The target was a type II toxin-antitoxin system VapC family toxin from Nocardioides.

Target sequence: MILVDTSVWIEHLRRTGSRAHREFRDLASRDPGAIAICEPIAMELLAGPTDPHIVRRIEDQLGTLEDLAIDAAQDFRAAAALGRAVRRGGQTVRSLSDCLIAAIAMRHDTTVWHCDEDYVRIAAVTDLRHRDLRSGP

Starting minibinder sequence: MTPAELRLKEMNAFLRKVRKIVYAEAKRRGIEGDADEDVVDEALSRARDYVDRVFDEHAGDADRAARIVREAVANAEPEVKRVIREVEAR

In silico complex, binder last:
Amino acid sequence: MILVDTSVWIEHLRRTGSRAHREFRDLASRDPGAIAICEPIAMELLAGPTDPHIVRRIEDQLGTLEDLAIDAAQDFRAAAALGRAVRRGGQTVRSLSDCLIAAIAMRHDTTVWHCDEDYVRIAAVTDLRHRDLRSGP
Amino acid sequence: MTPAELRLKEMNAFLRKVRKIVYAEAKRRGIEGDADEDVVDEALSRARDYVDRVFDEHAGDADRAARIVREAVANAEPEVKRVIREVEAR
């Protein structure tokens, strides 16, 4: 299972031609059953557009994915602890939402695909498995 | 399970199967780039409209609507091929 972060989804939905866009397309073609979603990512994707037709198209795509269930008793506190751990390591996260997504991913033993420095910073101080799809080639 | 919950369950299962068929057929045909994504968008839109129509037409008998949707999977591959041809002709 691969949890595809909002930053990669945006490249896919906008069809930017970036590495993230191409890698997402290749995964979806090769193994569509491996793509996971979680509610924080769904919320971010559905909050962006104002056109209800675009929102419905996103909903349809998300409905095809395996859902990694959030656990309210564990994941929010784990996310807070991740934020503190990054600070103890001398950095900061830009988004606590990224900490929540990372906490969900680690509890489900999944790899995060992303284009966001926050996951690199979290992975530097945790066992988060991730693939950074920013930039190059 | 409520009728609304059943509709959502059957919708998601049907859309998942349609997406899988679209990507398999696009790969078999050697379709590259953004063309696959246009086909996926059109196929998912038509599949959603179909499922909604079946459940609307069988309001009050959601179990029958669910059976009809599940049986439609057998016809999904020819319909996906037709969608691909239509999108490519645009």

All structures and binding outcomes described here were predicted by computation, and none was measured in an experiment.

## Variant 1: E32F

The E32F replacement was predicted to be roughly neutral for affinity. E32, in a binder loop, had no steady contact with the target, and the phenylalanine only grazed target S29. The ring apparently found too little surface to cover, and the starting design remained the current lead.

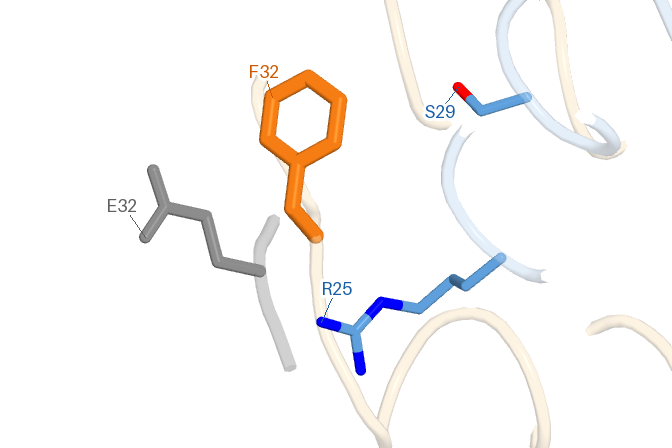
E32F is shown with target R25 and S29, with the old side chain in gray, the new one in orange and target residues in blue. The close-ups each come from a single predicted structure, whose polar contacts are dashed; the description keeps to bonds found in a majority of the models.

## Variant 2: R19L

The predicted effect of R19L was much stronger binding. In binder helix 1, R19 had hydrogen-bonded to target T64 and rested against it; leucine kept only the packing. New hydrogen bonds formed elsewhere, from binder R16 to the target L65 backbone, and from the backbones of binder G33 and S45 to target S29 and R56, respectively. A compact nonpolar side chain may have let the surrounding surfaces fit together better. This variant became the current lead.

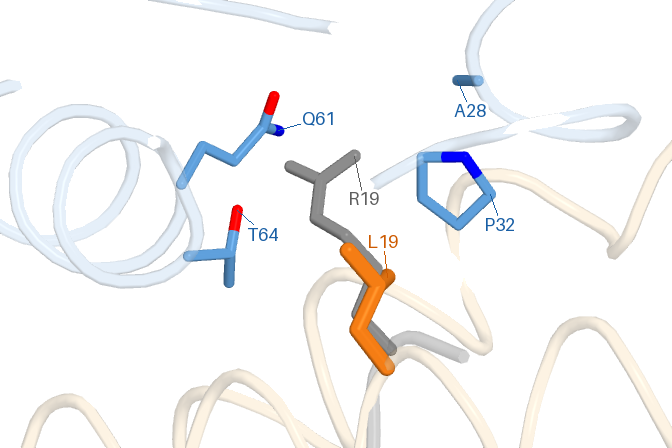
R19L is shown with target A28, P32, Q61 and T64.

## Variant 3: D49A

Incorporating D49A was expected to reduce affinity sharply. D49, in binder helix 2, had formed a salt bridge with target R56, and the alanine variant could not be placed reliably on the target. The current lead may have depended on that bridge because its own R48 held a positive charge close to the same arginine. D49 was retained.

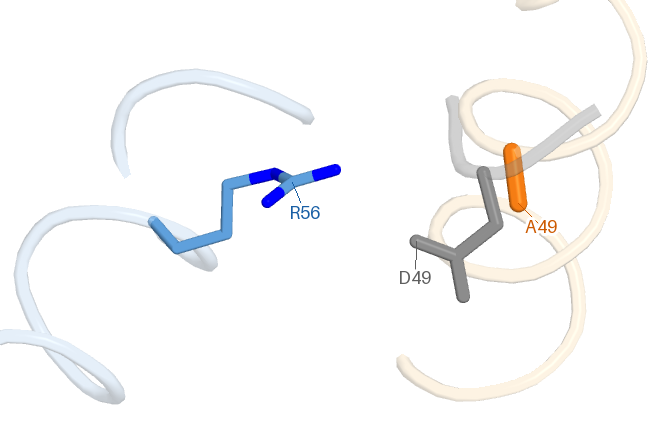
D49A is shown with target R56.

## Variant 4: R16Y

The computed verdict on R16Y was strongly detrimental. R16, in binder helix 1, had lain against target T64 and hydrogen-bonded to the target L65 backbone. Tyrosine gave no dependable model of the complex, so a poor fit for its bulky, rigid ring was only a possible explanation. The replacement was dropped.

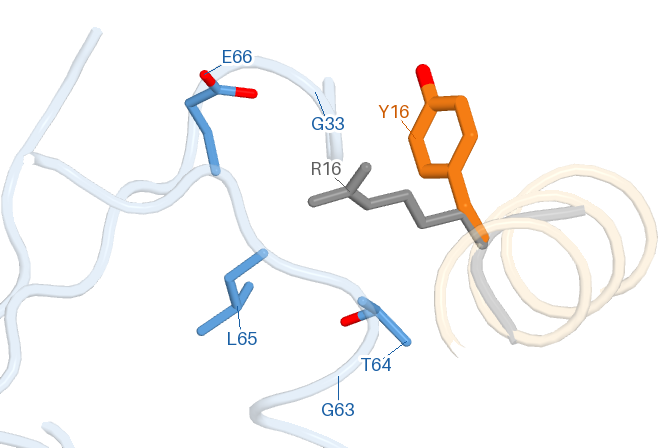
R16Y, laid onto the earlier design's pose, is shown with target G33, G63, T64, L65 and E66.

## Variant 5: D49E

Modelling D49E suggested far poorer binding. Glutamate preserved the charge that binder D49 had offered target R56, yet no trustworthy arrangement of the complex emerged. In this background, charge alone seemed insufficient, perhaps because the extra methylene put the carboxylate out of position. The current lead kept its aspartate.

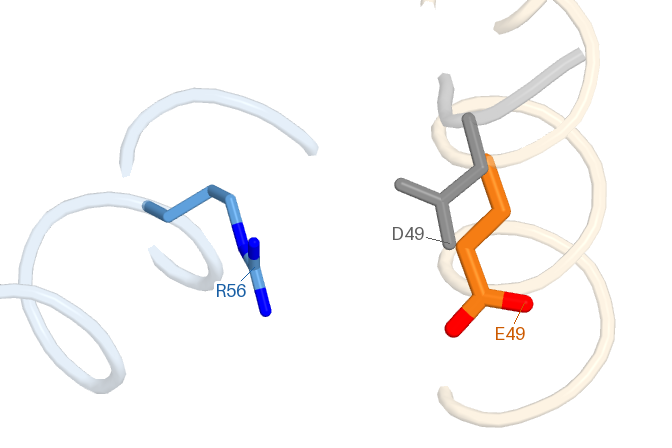
D49E is shown with target R56.

## Variant 6: L15Y

The L15Y replacement greatly reduced predicted affinity. L15, in binder helix 1, had nestled against target D60 and G63, whereas the tyrosine variant had no well-defined position on the target. Glycine allows a close approach to the target helix, which may have left too little room for a larger ring. L15 stayed.

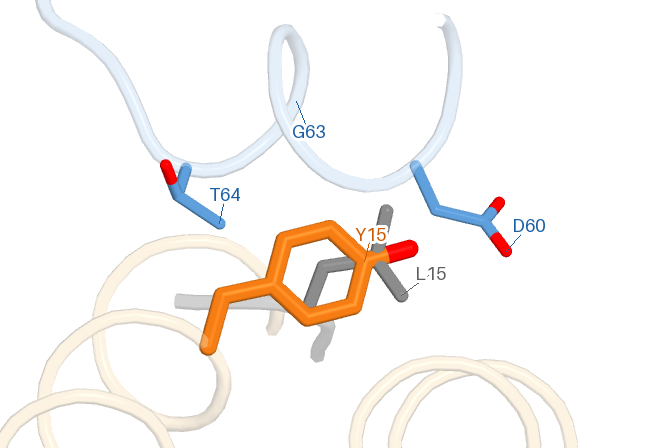
L15Y is shown with target D60, G63 and T64.

## Variant 7: L44A

The expected effect of L44A was much weaker binding. From binder helix 2, L44 had covered target D60, Q61 and T64; with alanine, the binder could not be positioned with confidence. Even polar residues offer carbon surfaces for packing, and a lone methyl group was probably too short to reach them. The leucine was kept.

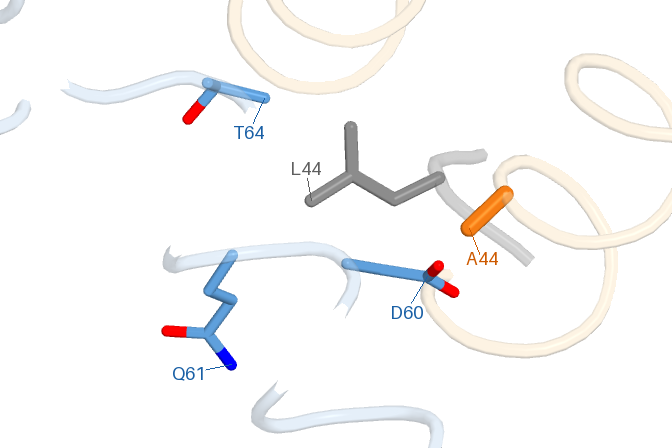
L44A is shown with target D60, Q61 and T64.

## Variant 8: R48S

Incorporating R48S was predicted to boost affinity substantially. In binder helix 2, R48 had formed a salt bridge with target D60 while pressing against the similarly charged target R56. Serine hydrogen-bonded to both, and its backbone also bonded to R56.

Binder D52 gained a salt bridge with target R56, and binder Y23 reached target P32. Binder S45 lost its bonds to R56, and binder L15 its contact with target G63. Relief of charge repulsion and crowding plausibly outweighed these losses. R19L/R48S became the current lead.

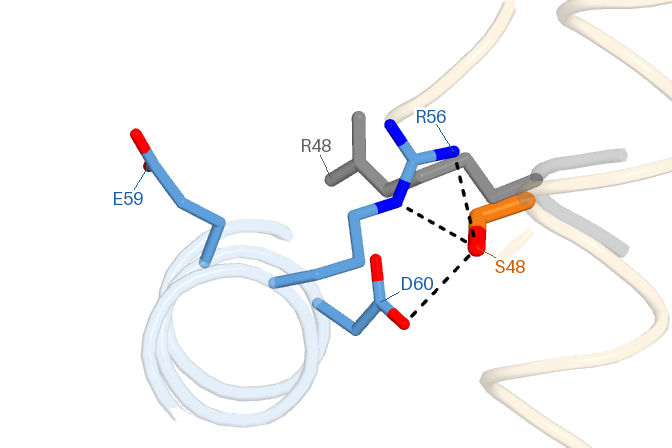
R48S is shown with target R56, E59 and D60.

## Variant 9: D49T

D49T was judged inconsequential for predicted binding. The salt bridge from binder helix 2 to target R56 gave way to a glancing contact. Unlike the earlier replacements at this position, this one came with binder S48 and D52 already engaging R56, which may have made D49 dispensable. The current lead was unchanged.

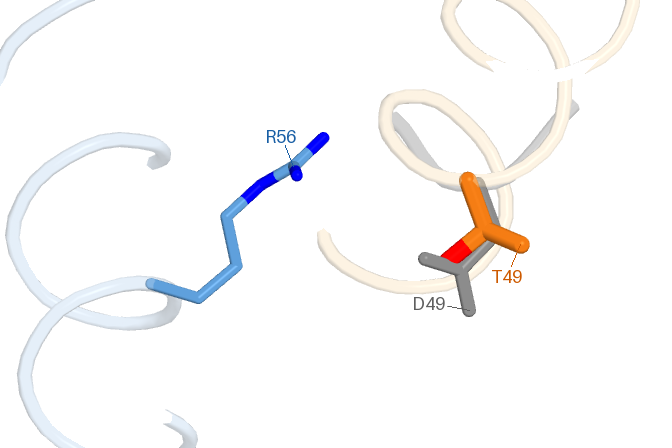
D49T is shown with target R56.

## Variant 10: M11K

Modelling M11K suggested better binding. M11, in binder helix 1, had only brushed target R56. Lysine formed a salt bridge with target D60, which apparently outweighed the cost of sitting near the positive R56.

Binder R16 also gained a hydrogen bond to the target G63 backbone, and binder E37 settled against target H21. Binder D34 lost both its packing with target R25 and its proximity to the negative target D26, while binder D41 lost a hydrogen bond to target Q61. M11K/R19L/R48S became the current lead.

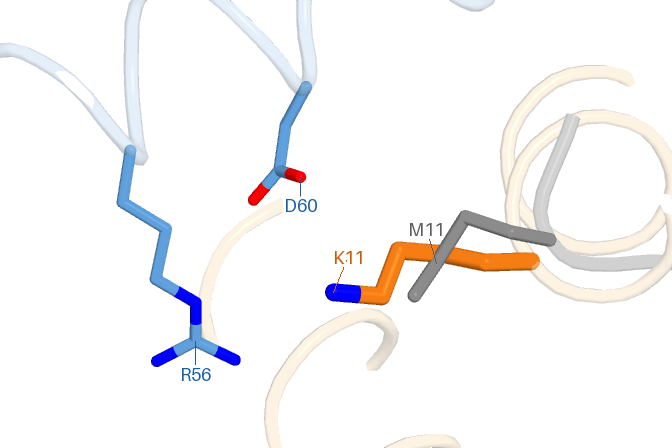
M11K is shown with target R56 and D60.

## Variant 11: S48R

The S48R replacement sharply lowered computed affinity. Restoring arginine in binder helix 2 traded serine's hydrogen bonds for packing and a salt bridge with target D60, and put a positive charge back beside target R56. Binder K11 lost its own bridge to D60, suggesting competition for that carboxylate. Renewed contacts from binder D41 and L44 did not compensate, and S48 was retained.

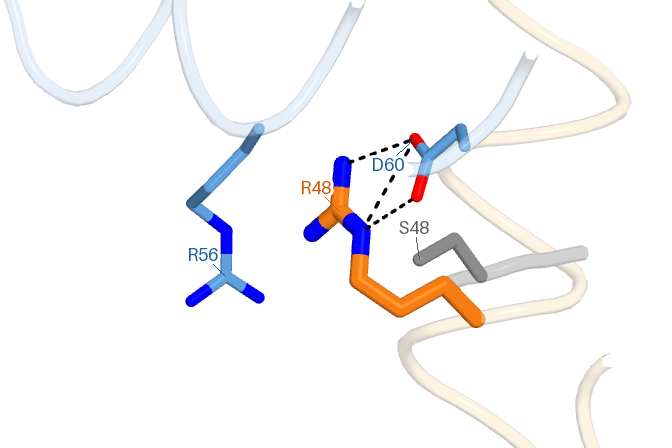
S48R is shown with target R56 and D60.

## Variant 12: E37Y

The modelled effect of E37Y was weaker binding. E37, in binder helix 2, had made salt bridges with target R15 and R25 and a hydrogen bond with target H21. Tyrosine instead lay against target H12 and R15 and hydrogen-bonded to target Q61, while binder K11 lost its bridge to target D60. A neutral ring seemed a poor exchange for a carboxylate in this basic patch, and E37 stayed.

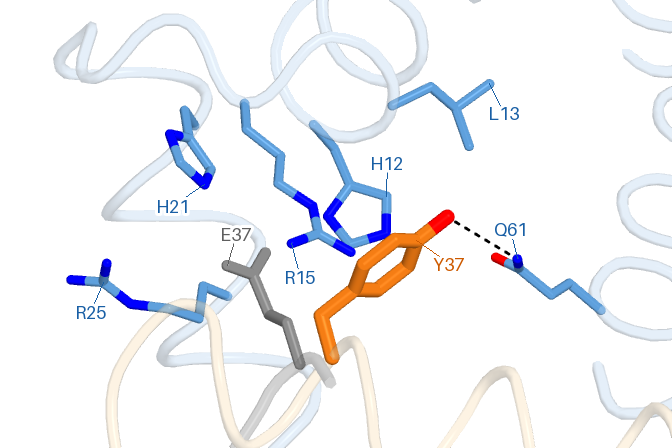
E37Y is shown with target H12, L13, R15, H21, R25 and Q61.

## Variant 13: D38A

Incorporating D38A was expected to leave affinity about the same. Alanine removed a salt bridge from binder helix 2 to target R15 and made no lasting contact. Binder D41 also lost its bridge to target R57, while binder L44 gained packing with target Q61. Binder E37 and D41 still paired with R15, which probably made D38 redundant. The replacement was not carried forward.

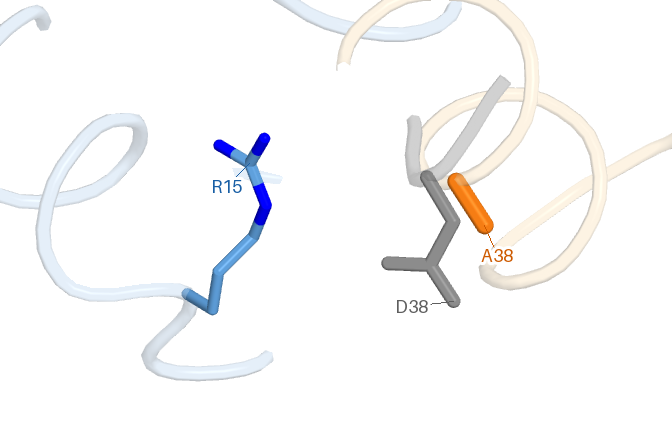
D38A is shown with target R15.

## Variant 14: D52E

The computed verdict on D52E was little change. The longer side chain in binder helix 2 lost the salt bridge to target R56, and the backbone bond from binder S48 to that arginine also disappeared. Binder K11 no longer sat near the charge of R56, which may have offset these losses. The current lead kept D52.

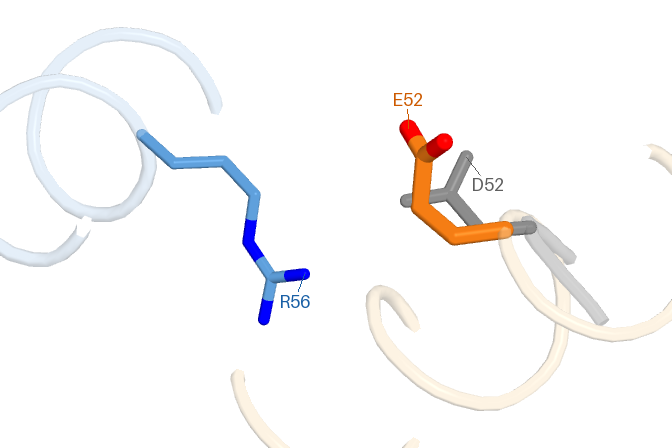
D52E is shown with target R56.

## Variant 15: R85K

Modelling R85K suggested essentially unchanged binding. Neither arginine nor lysine at this position in binder helix 3 made a persistent contact with the target. The swap also preserved charge, so it presumably had little means of affecting the interface. It was not adopted.

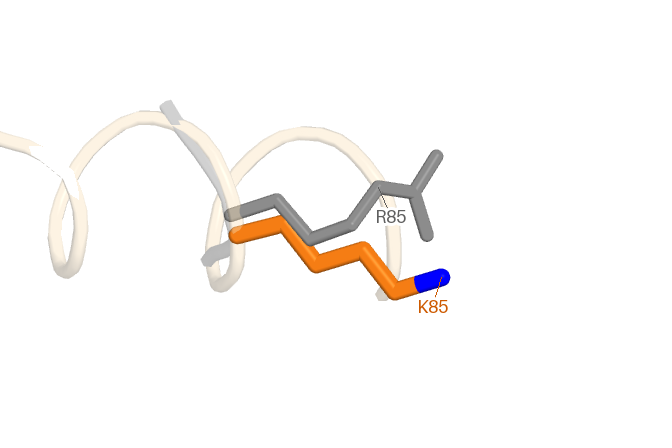
R85K is shown with no target residue close enough to be drawn.

## Variant 16: R16T

The R16T replacement was about neutral for predicted affinity. In binder helix 1 of the current lead, R16 hydrogen-bonded to the target G63 backbone and leaned on target T64; threonine only skimmed both. The arginine's contacts therefore seemed dispensable here, and the earlier tyrosine result may have reflected shape, although the backgrounds differed. R16 remained.

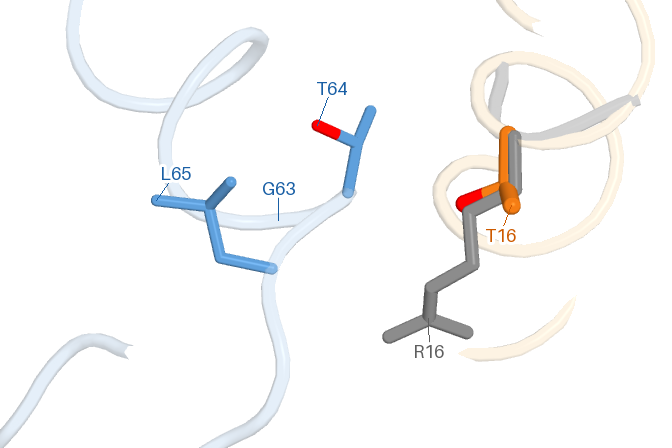
R16T is shown with target G63, T64 and L65.

## Variant 17: N12K

The predicted effect of N12K was far weaker binding. Both side chains sat against target G63 from binder helix 1, so the direct contact did not explain the result. Elsewhere, binder K11 lost its salt bridge to target D60, and binder R16 shifted its hydrogen bond from the backbone of target G63 to that of T64. Another positive charge near K11 and R16 may have unsettled the region. N12 was kept.

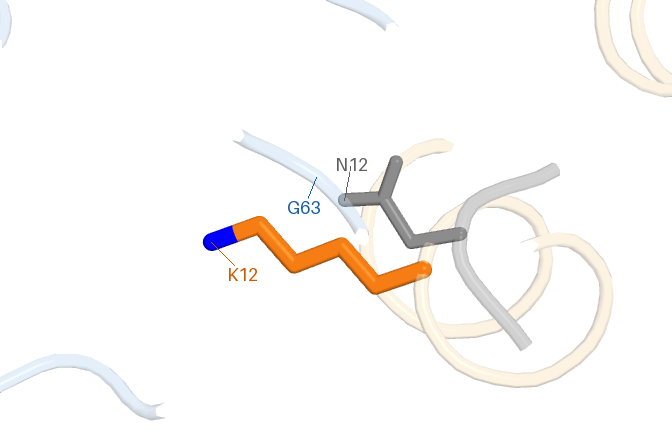
N12K is shown with target G63.

## Variant 18: D49R

Incorporating D49R was not expected to alter affinity appreciably. Arginine in binder helix 2 made only marginal contact with target R56, in place of the salt bridge. Binder K11 lost its bridge to target D60, and binder S48 its backbone bond to R56. The contacts did not explain why these losses cost so little, but the result agreed with D49T in suggesting a tolerant position once S48 was present. The current lead stood.

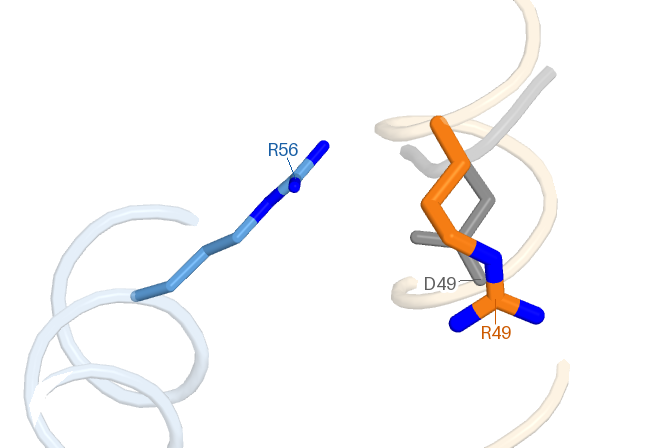
D49R is shown with target R56.

## The final design

The best design overall was M11K/R19L/R48S. It had a confidently modelled interface and was predicted to bind far better than the starting design.

Final sequence: MTPAELRLKEKNAFLRKVLKIVYAEAKRRGIEGDADEDVVDEALSRASDYVDRVFDEHAGDADRAARIVREAVANAEPEVKRVIREVEAR

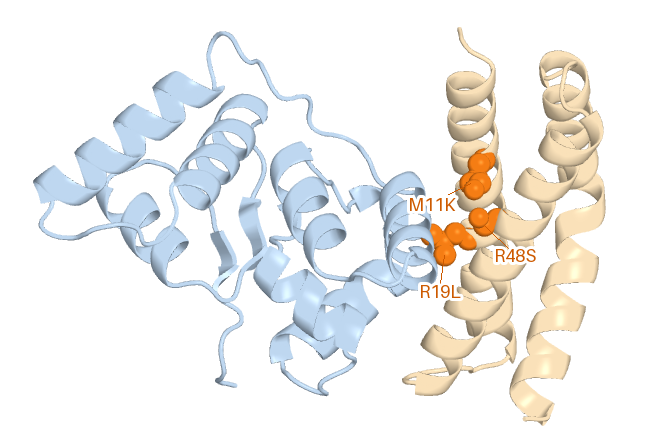
The final complex is shown with the target in pale blue, the binder in pale orange and the M11K/R19L/R48S side chains as orange spheres.

## What the predictions favored

Binder helices 1 and 2 carried the interface. Along the target helix from D60 to T64, the predictions favored leucine at binder positions 15, 19 and 44, over tyrosine, arginine and alanine, respectively. Binder Y23 added packing against target A28, S29 and P32, although it was never varied.

Around target R56 and D60, the preferred combination was a small hydrogen-bonding serine at binder position 48 and a lysine at 11. Binder D49 tolerated neither alanine nor glutamate alongside R48, but with S48 present, positions 49 and 52 each accepted the replacements tried. The basic patch at target R15 and R25 favored glutamate over tyrosine at binder position 37. Nearby, binder D41 supplied further salt bridges but went untested, and binder D38 was expendable.

The predictions argued against arginine at binder position 48, lysine at 12, tyrosine at 15, 16 or 37, and trimming L44 to alanine. Overall, they favored medium-sized nonpolar side chains against the target helix, with acidic or small polar groups facing the target's arginines.